The target is a phosphoribosyltransferase domain-containing protein.

Target sequence: MEKNTKVIIDKLGTKLVALPQPIHLLAICTGGITVAKMLAAYLRRKKIKASYYEVWTNLIKGKSYIWKTNFGKEDYIGSAVIVDDVIWHGTHLPSIKKYLKKLNSRKRIYIASLLDCNHKSDFAVFR

Starting binder: LPPVRTADGKTPTLQELSALARILKNEIQRLAARIDGLKADGNADPNELATAIEQRDEAVAAYRETKRTMQ

Folding the sequences together gives this model.
């Protein structure tokens, strides 16, 4: 992993430290995998309870759906943060938000990215 | 194009710009591969191909702006 990439991912991590623990980092695969893993490592170095999860989506006739995830209802204590490296138009976000609301309708859903092109993220390093 | 900025509105460091350029280069490569795969697939959704091309062009523009800002 390039050390400069770690610097900006750690910078994103600093923005997450105050979220309700445990912090669940849900990677939008595949772009979000490295970012979510490195965010979890950063938070754990800061003694913050954090875990890595994956969400796999497909696009069918312009609509997104989840075909695989390891994040379930029993995990949804604390915070869930949807993670990607770059978010352009956020095409996959509505399906993931709907799923998380189904698991727990009372929790705020957070979105984090390194580059947030269209103001879709709660936390970003660049815009 | 406006200069690339951190989310808090500050000027990025050279280290930060270098990391962003790397991320965008990787994104362009992933999108190029996806576009090639969609073109080769006789059953590919034309809207999916058009979306991928648009995203690739946006990534290229952002990459060029990032490199320009590093100069």
């Amino acid at each position: 992993m390039e050390k400069n990439t770690k610097v900006i991912i750690d910078k994103l991590g600093t923005k997450l430290v105050a979220l309700p623990q445990p912090i669940h980092l849900l990677a939008i695969c595949t772009g979000g995998i490295t970012v979510a893993k490195m965010l979890a490592a950063y938070l754990r170095r800061k003694k913050i309870k954090a875990s890595y999860y994956e969400v796999w989506t497909n696009l069918i006739k312009g609509k997104s759906y989840i075909w695989k995830t390891n994040f379930g209802k029993e995990d949804y204590i604390g915070s869930a943060v949807i993670v990607d490296d770059v978010i352009w138009h956020g095409t996959h976000l509505p399906s993931i938000k709907k799923y998380l609301k189904k698991l727990n309708s009372r929790k705020r859903i957070y979105i984090a990215s390194l580059l947030d092109c269209n103001h879709k993220s709660d936390f970003a390093v660049f815009r | 194009l406006p200069p690339v900025r951190t989310a808090d509105g500050k000027t990025p460091t050279l280290q930060e710009l270098s990391a962003l350029a790397r991320i965008l280069k990787n994104e362009i490569q992933r999108l190029a591969a996806r576009i090639d795969g969609l073109k080769a697939d006789g059953n590919a959704d034309p809207n999916e191909l058009a979306t991928a091309i648009e995203q690739r062009d946006e990534a290229v523009a952002a990459y060029r702006e990032t490199k320009r800002t590093m100069q």

All structures and outcomes here are model predictions, and none has been tested experimentally.

## Variant 1

Ile23→Lys with Glu27→Tyr is predicted to perform far worse than the starting binder, which remains the reference. In the binder's first helix, Lys23 keeps target Leu114 but loses Ile8, while Tyr27 trades a hydrogen bond to target Trp88 for packing against it and Val86. Placing a charge in a hydrophobic patch may be costly, though neither mutation is isolated.

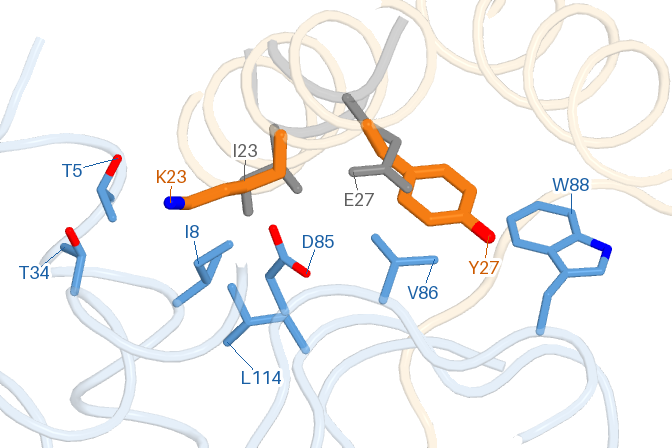
Ile23→Lys and Glu27→Tyr near target Ile8, Trp88 and Leu114, with old side chains gray, new ones orange and target residues blue. Each close-up shows one of several predicted models, with close polar atoms joined by dashes; a bond that most other predictions lack is treated as absent in the text.

## Variant 2

Ala7→Trp with Gln55→Met is expected to bind as well as the reference, which stays. Loop residue Trp7 retains the backbone hydrogen bond to target Val125 and spreads over Asp116, Ala124 and Arg127. In the second helix, Met55 keeps target Trp88 and adds His89. Packing lost at binder Leu20 and Leu24 may offset these gains.

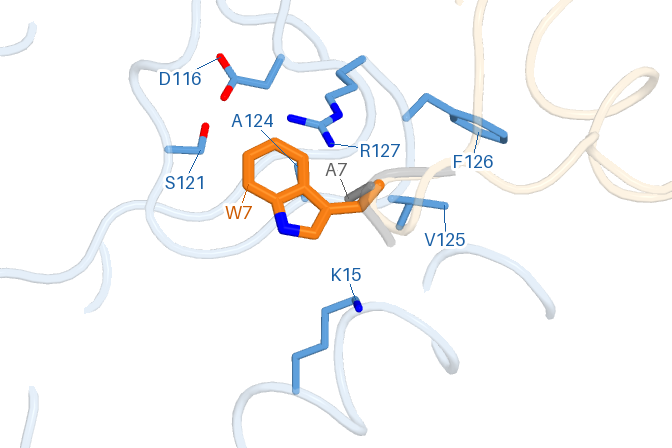
Ala7→Trp beside target Asp116, Ala124, Val125 and Arg127.

## Variant 3

With Ala7→Phe and Glu16→Val, predicted binding is severely compromised, and both are dropped. Valine cannot form the salt bridge that Glu16, in the first helix, makes with target Lys11. The binder cannot be placed reliably, so its new contacts are unknown.

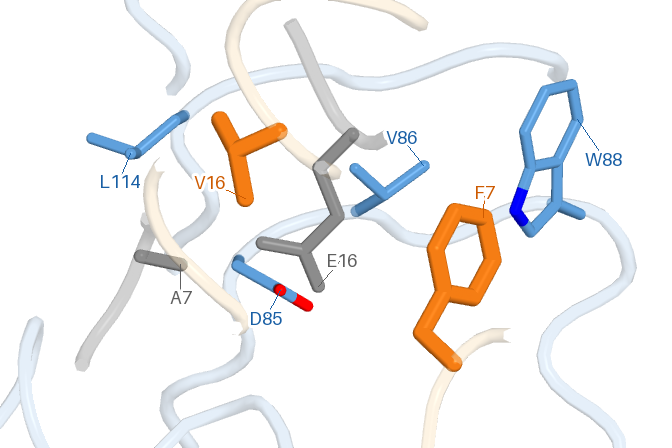
Ala7→Phe and Glu16→Val, with the old binder overlaid on the new pose and target Asp85, Val86, Trp88 and Leu114 drawn.

## Variant 4

Arg5→Ser with Leu24→Ala makes the modelled interaction much weaker, so the reference stands. Loop residue Ser5 preserves the backbone hydrogen bond to target Arg127, but Ala24, in the first helix, no longer reaches target Trp88. The binder shifts, and its Arg30 loses a salt bridge to target Asp85. Losing the leucine's hydrophobic support is a plausible cause.

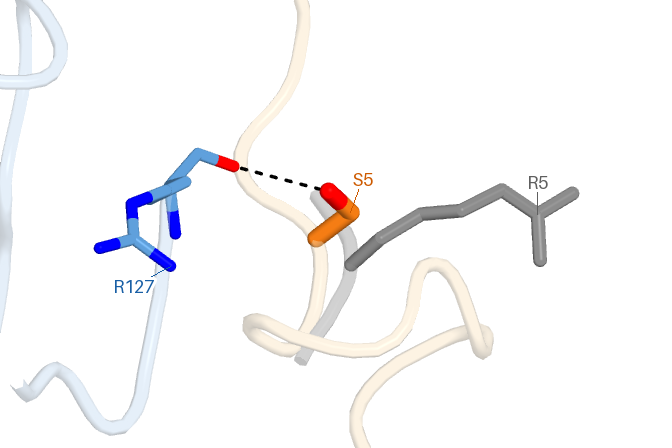
Arg5→Ser beside target Arg127.

## Variant 5

The predicted effect of Ile23→Val is to improve binding greatly, and this variant becomes the reference. Val23 stays against target Leu114 and releases Ile8, while binder Arg22 gains target Asn4. A smaller side chain that is still hydrophobic may seat the helix better, although the contacts do not explain so large a gain.

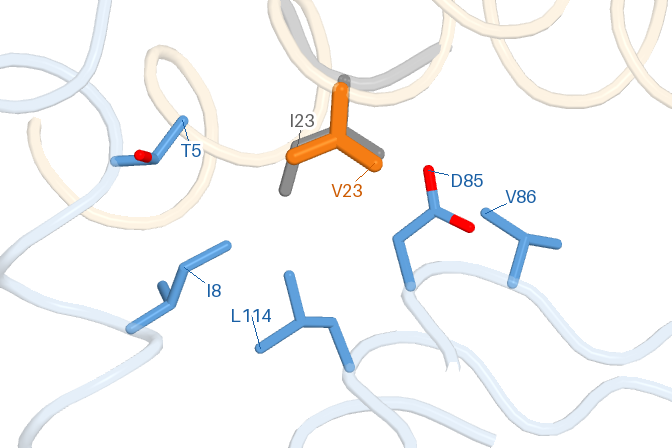
Ile23→Val among target Thr5, Ile8 and Leu114.

## Variant 6

Ala7→Lys with Glu54→Gln is predicted to bind worse, and is not kept. Lys7 gains a hydrogen bond to the backbone of target Ser121 but loses packing against Arg127. In the second helix, Gln54 hydrogen-bonds to target His89, which the glutamate only grazed. These polar contacts may not repay the cost of shedding water.

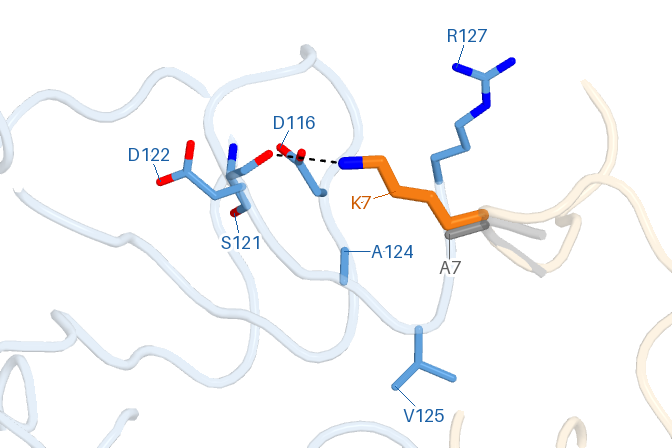
Ala7→Lys near target Ser121, Ala124, Val125 and Arg127.

## Variant 7

Ala7→Phe alone is computed to perform far worse than the reference, and is dropped. Phe7 keeps alanine's contacts with target Ala124, Val125 and Arg127 and adds packing on Val125. The contacts do not explain the loss, nor does size alone, since variant 2 tolerates tryptophan.

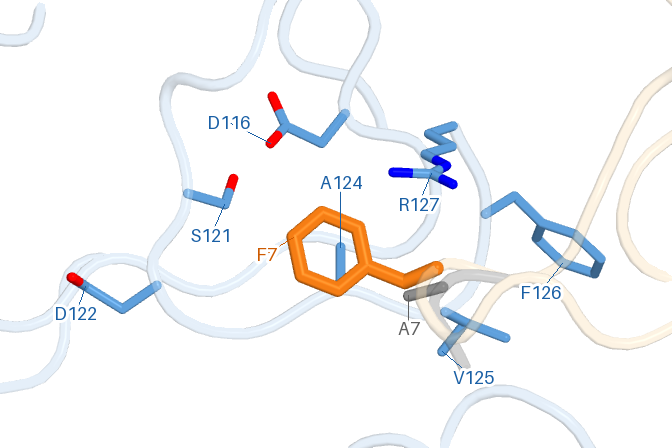
Ala7→Phe beside target Ala124, Val125 and Arg127.

## Variant 8

Glu16→Lys with Ala19→Gly is expected to give a much weaker binder, so the reference stays. Both original residues rest on target Ile8, and no reliable pose emerges without them. Binder Lys16 could repel target Lys11, while glycine removes a packing methyl group and tends to destabilize helices.

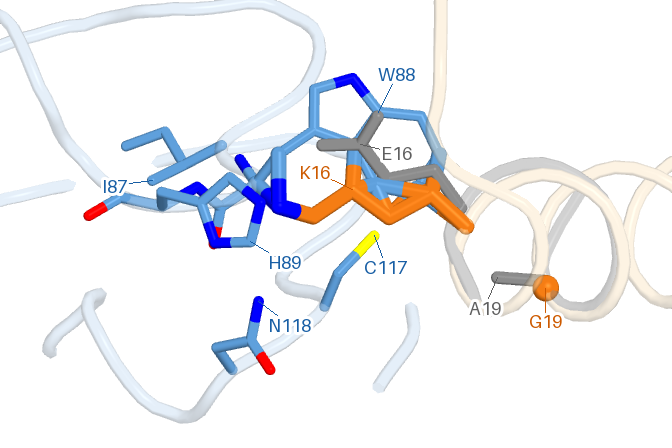
Glu16→Lys and Ala19→Gly, with the old binder overlaid on the new pose and target Trp88, His89 and Cys117 drawn.

## Variant 9

With Arg5→Lys and Gln55→Ser, predicted binding is essentially untouched, and neither is kept. Lys5 loses the backbone hydrogen bond to target Arg127, while Ser55 still meets target Trp88. Neither that bond nor a long side chain at position 55 appears essential here.

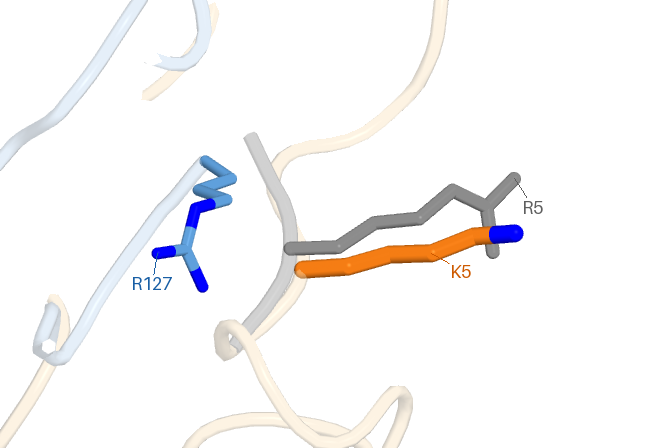
Arg5→Lys beside target Arg127.

## Variant 10

Glu27→Phe with Glu65→Arg makes the modelled interaction stronger, giving a new reference. Phe27 gives up a hydrogen bond to target Trp88, packs against it and Val86, and removes a negative charge near target Asp85. Position 65, in the second helix, has no stable target contact before or after. Reduced repulsion and added packing may explain the gain, but the mutations are not separated.

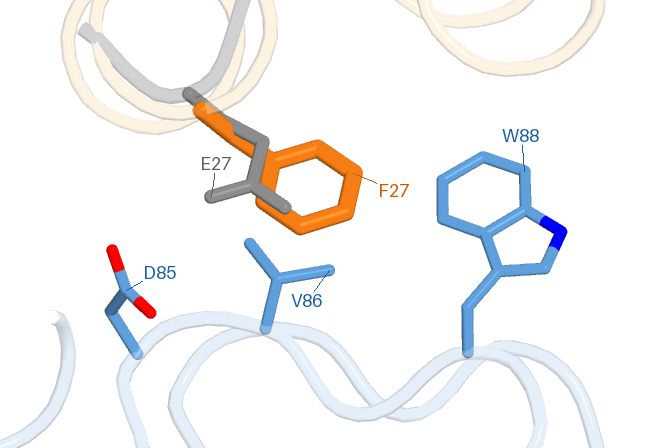
Glu27→Phe near target Asp85, Val86 and Trp88.

## Variant 11

The predicted effect of Leu20→Tyr with Arg30→Gln is to reduce binding sharply, and both first-helix mutations are dropped. Tyr20 touches target Leu115 and Phe126 as leucine does, while Gln30 loses the salt bridge to target Asp85. The missing charge pair, a bulkier and more polar group in a hydrophobic site, or both could be responsible.

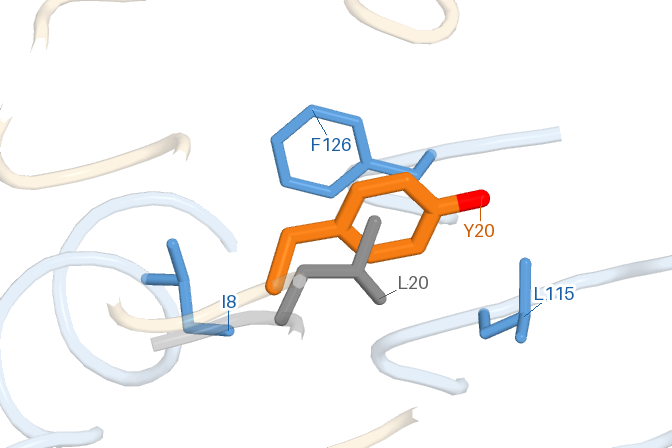
Leu20→Tyr among target Ile8, Leu115 and Phe126.

## Variant 12

Ala19→Leu is predicted to bind worse, and is not kept. Leu19 still rests on target Ile8, but binder loop residues Val4 and Pro12 lose target Phe126. The extra bulk may disturb the fit in a way that new contacts elsewhere do not offset.

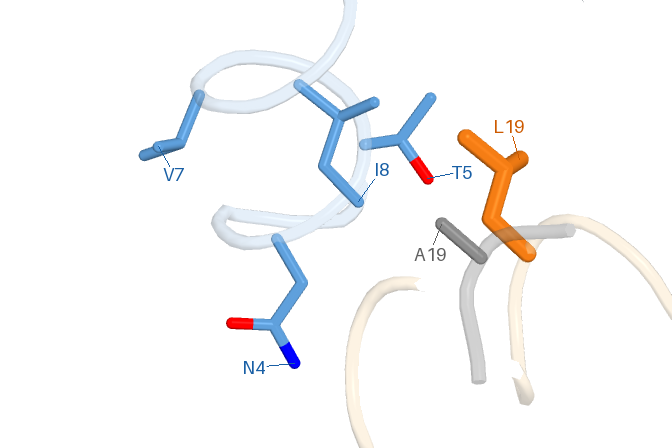
Ala19→Leu near target Asn4, Val7 and Ile8.

## Variant 13

Glu16→Asp with Arg22→Ile is computed to perform on par with the reference, which stays. Asp16 loses target Val7 but keeps Ile8 and the Lys11 salt bridge, suggesting that charge matters more than length. Ile22, also in the first helix, retains target Asn4 and adds Thr5.

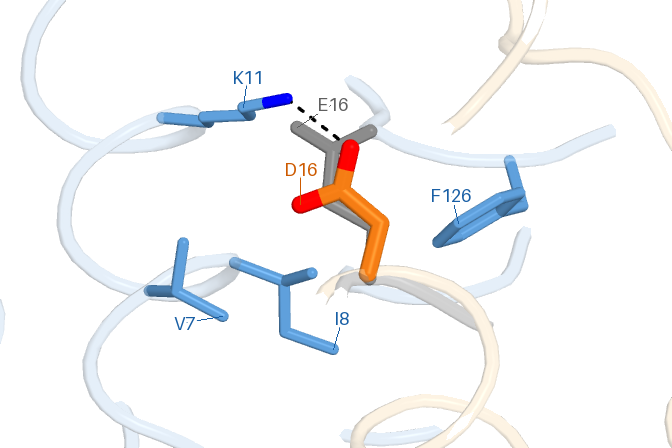
Glu16→Asp beside target Val7, Ile8 and Lys11.

## Variant 14

Phe27→Glu with Ala59→Arg is expected to give the stronger binder, and becomes the reference. In the second helix, position 59 exchanges packing on target Trp88 for salt bridges with Asp84 and Asp85, and the pose shifts. The restored Glu27 leaves target Val86 and Trp88 to hydrogen-bond with Thr30 and the Gly31 backbone, though it lies near Asp85. A positive charge facing the acidic patch plausibly favors this arrangement, but neither mutation is tested alone.

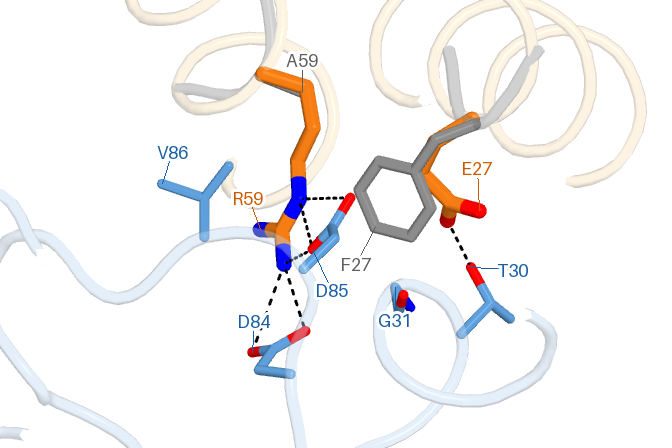
Phe27→Glu and Ala59→Arg near target Thr30, Gly31, Asp84 and Asp85, with the old binder overlaid on the new pose.

## Variant 15

With Asp45→Ser and Glu48→Ser, predicted binding is about unchanged, and the reference stands. Binder loop position 45 only brushes target Asn58 either way. In the second helix, Ser48 swaps packing on target Trp67 for a hydrogen bond to Asn58, possibly an even trade.

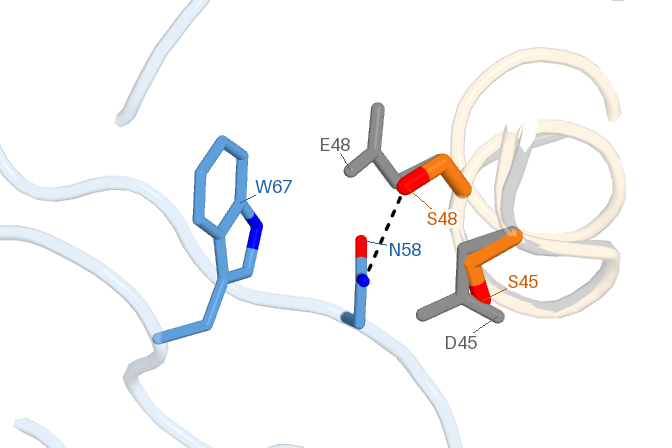
Asp45→Ser and Glu48→Ser near target Asn58 and Trp67.

## Variant 16

Arg5→Ser with Glu27→Ala makes the modelled interaction neither stronger nor weaker, and is not kept. Ser5 maintains the backbone bond to target Arg127, while Ala27 loses the hydrogen bonds to target Thr30 and Gly31, perhaps balanced by less repulsion from Asp85. This tolerance points indirectly to Leu24→Ala in variant 4 and Ala59→Arg in variant 14 as the more influential mutations.

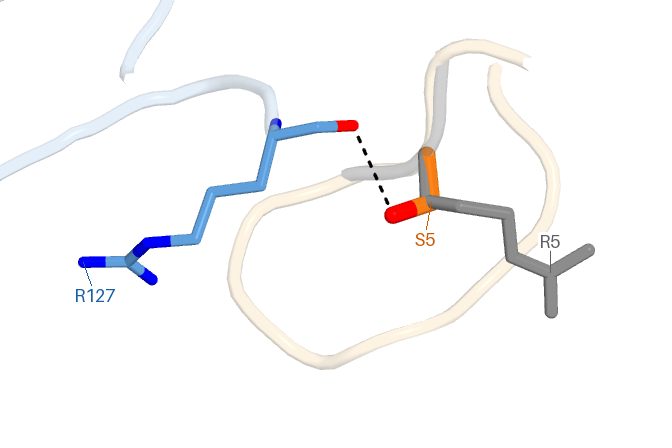
Arg5→Ser next to target Arg127.

## Variant 17

Val4→Trp with Glu54→Asp does essentially nothing to predicted binding, and the reference stays. Trp4 leaves target Phe126 for Trp88, Leu115 and Cys117, while binder Leu1 loses its contact with target Trp88. Asp54 keeps target Leu59. Hydrophobic packing appears to be redistributed without net benefit.

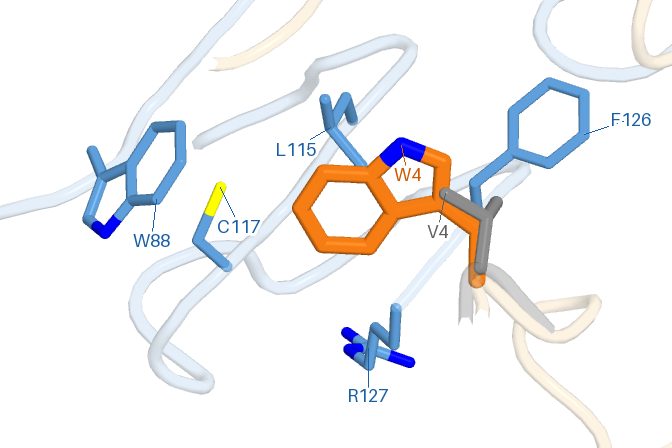
Val4→Trp among target Trp88, Leu115, Cys117 and Phe126.

## Final design

The best design is variant 14, which carries Ile23→Val, Ala59→Arg and Glu65→Arg and is predicted to bind far better than the start.

Final sequence: LPPVRTADGKTPTLQELSALARVLKNEIQRLAARIDGLKADGNADPNELATAIEQRDERVAAYRRTKRTMQ

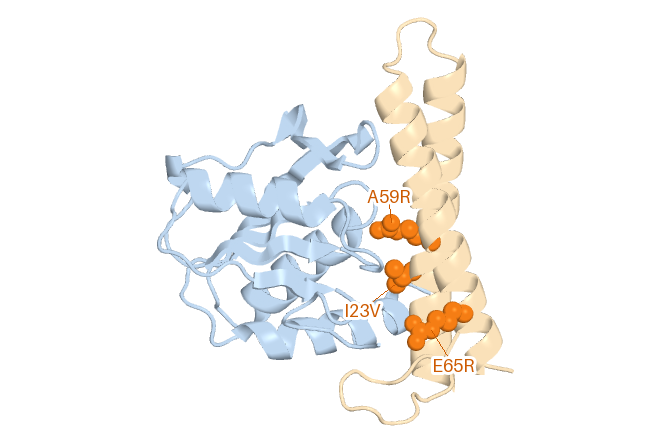
The final complex, with the target pale blue, the binder pale orange and side chains that differ from the start as orange spheres.

The predictions favor a first helix with compact hydrophobic side chains: Ala19 against target Ile8, Leu20 against target Leu115 and Phe126, and, most clearly, Val23 against target Leu114. They also favor complementary charges, with an acid at binder position 16 facing target Lys11 and arginine at 59 facing target Asp84 and Asp85, though this evidence comes from paired mutations. Binder Ala7 pairs its backbone with target Val125, while binder Glu58, Ala61 and Ala62 cover target Trp88.

Binder positions 5, 27 and 55 appear to accept several side chains. The predictions argue directly against phenylalanine at 7 and leucine at 19. Less certainly, they disfavor lysine at 7 or 23, glycine at 19, tyrosine at 20, and the loss of Leu24, Arg30 or the negative charge at 16.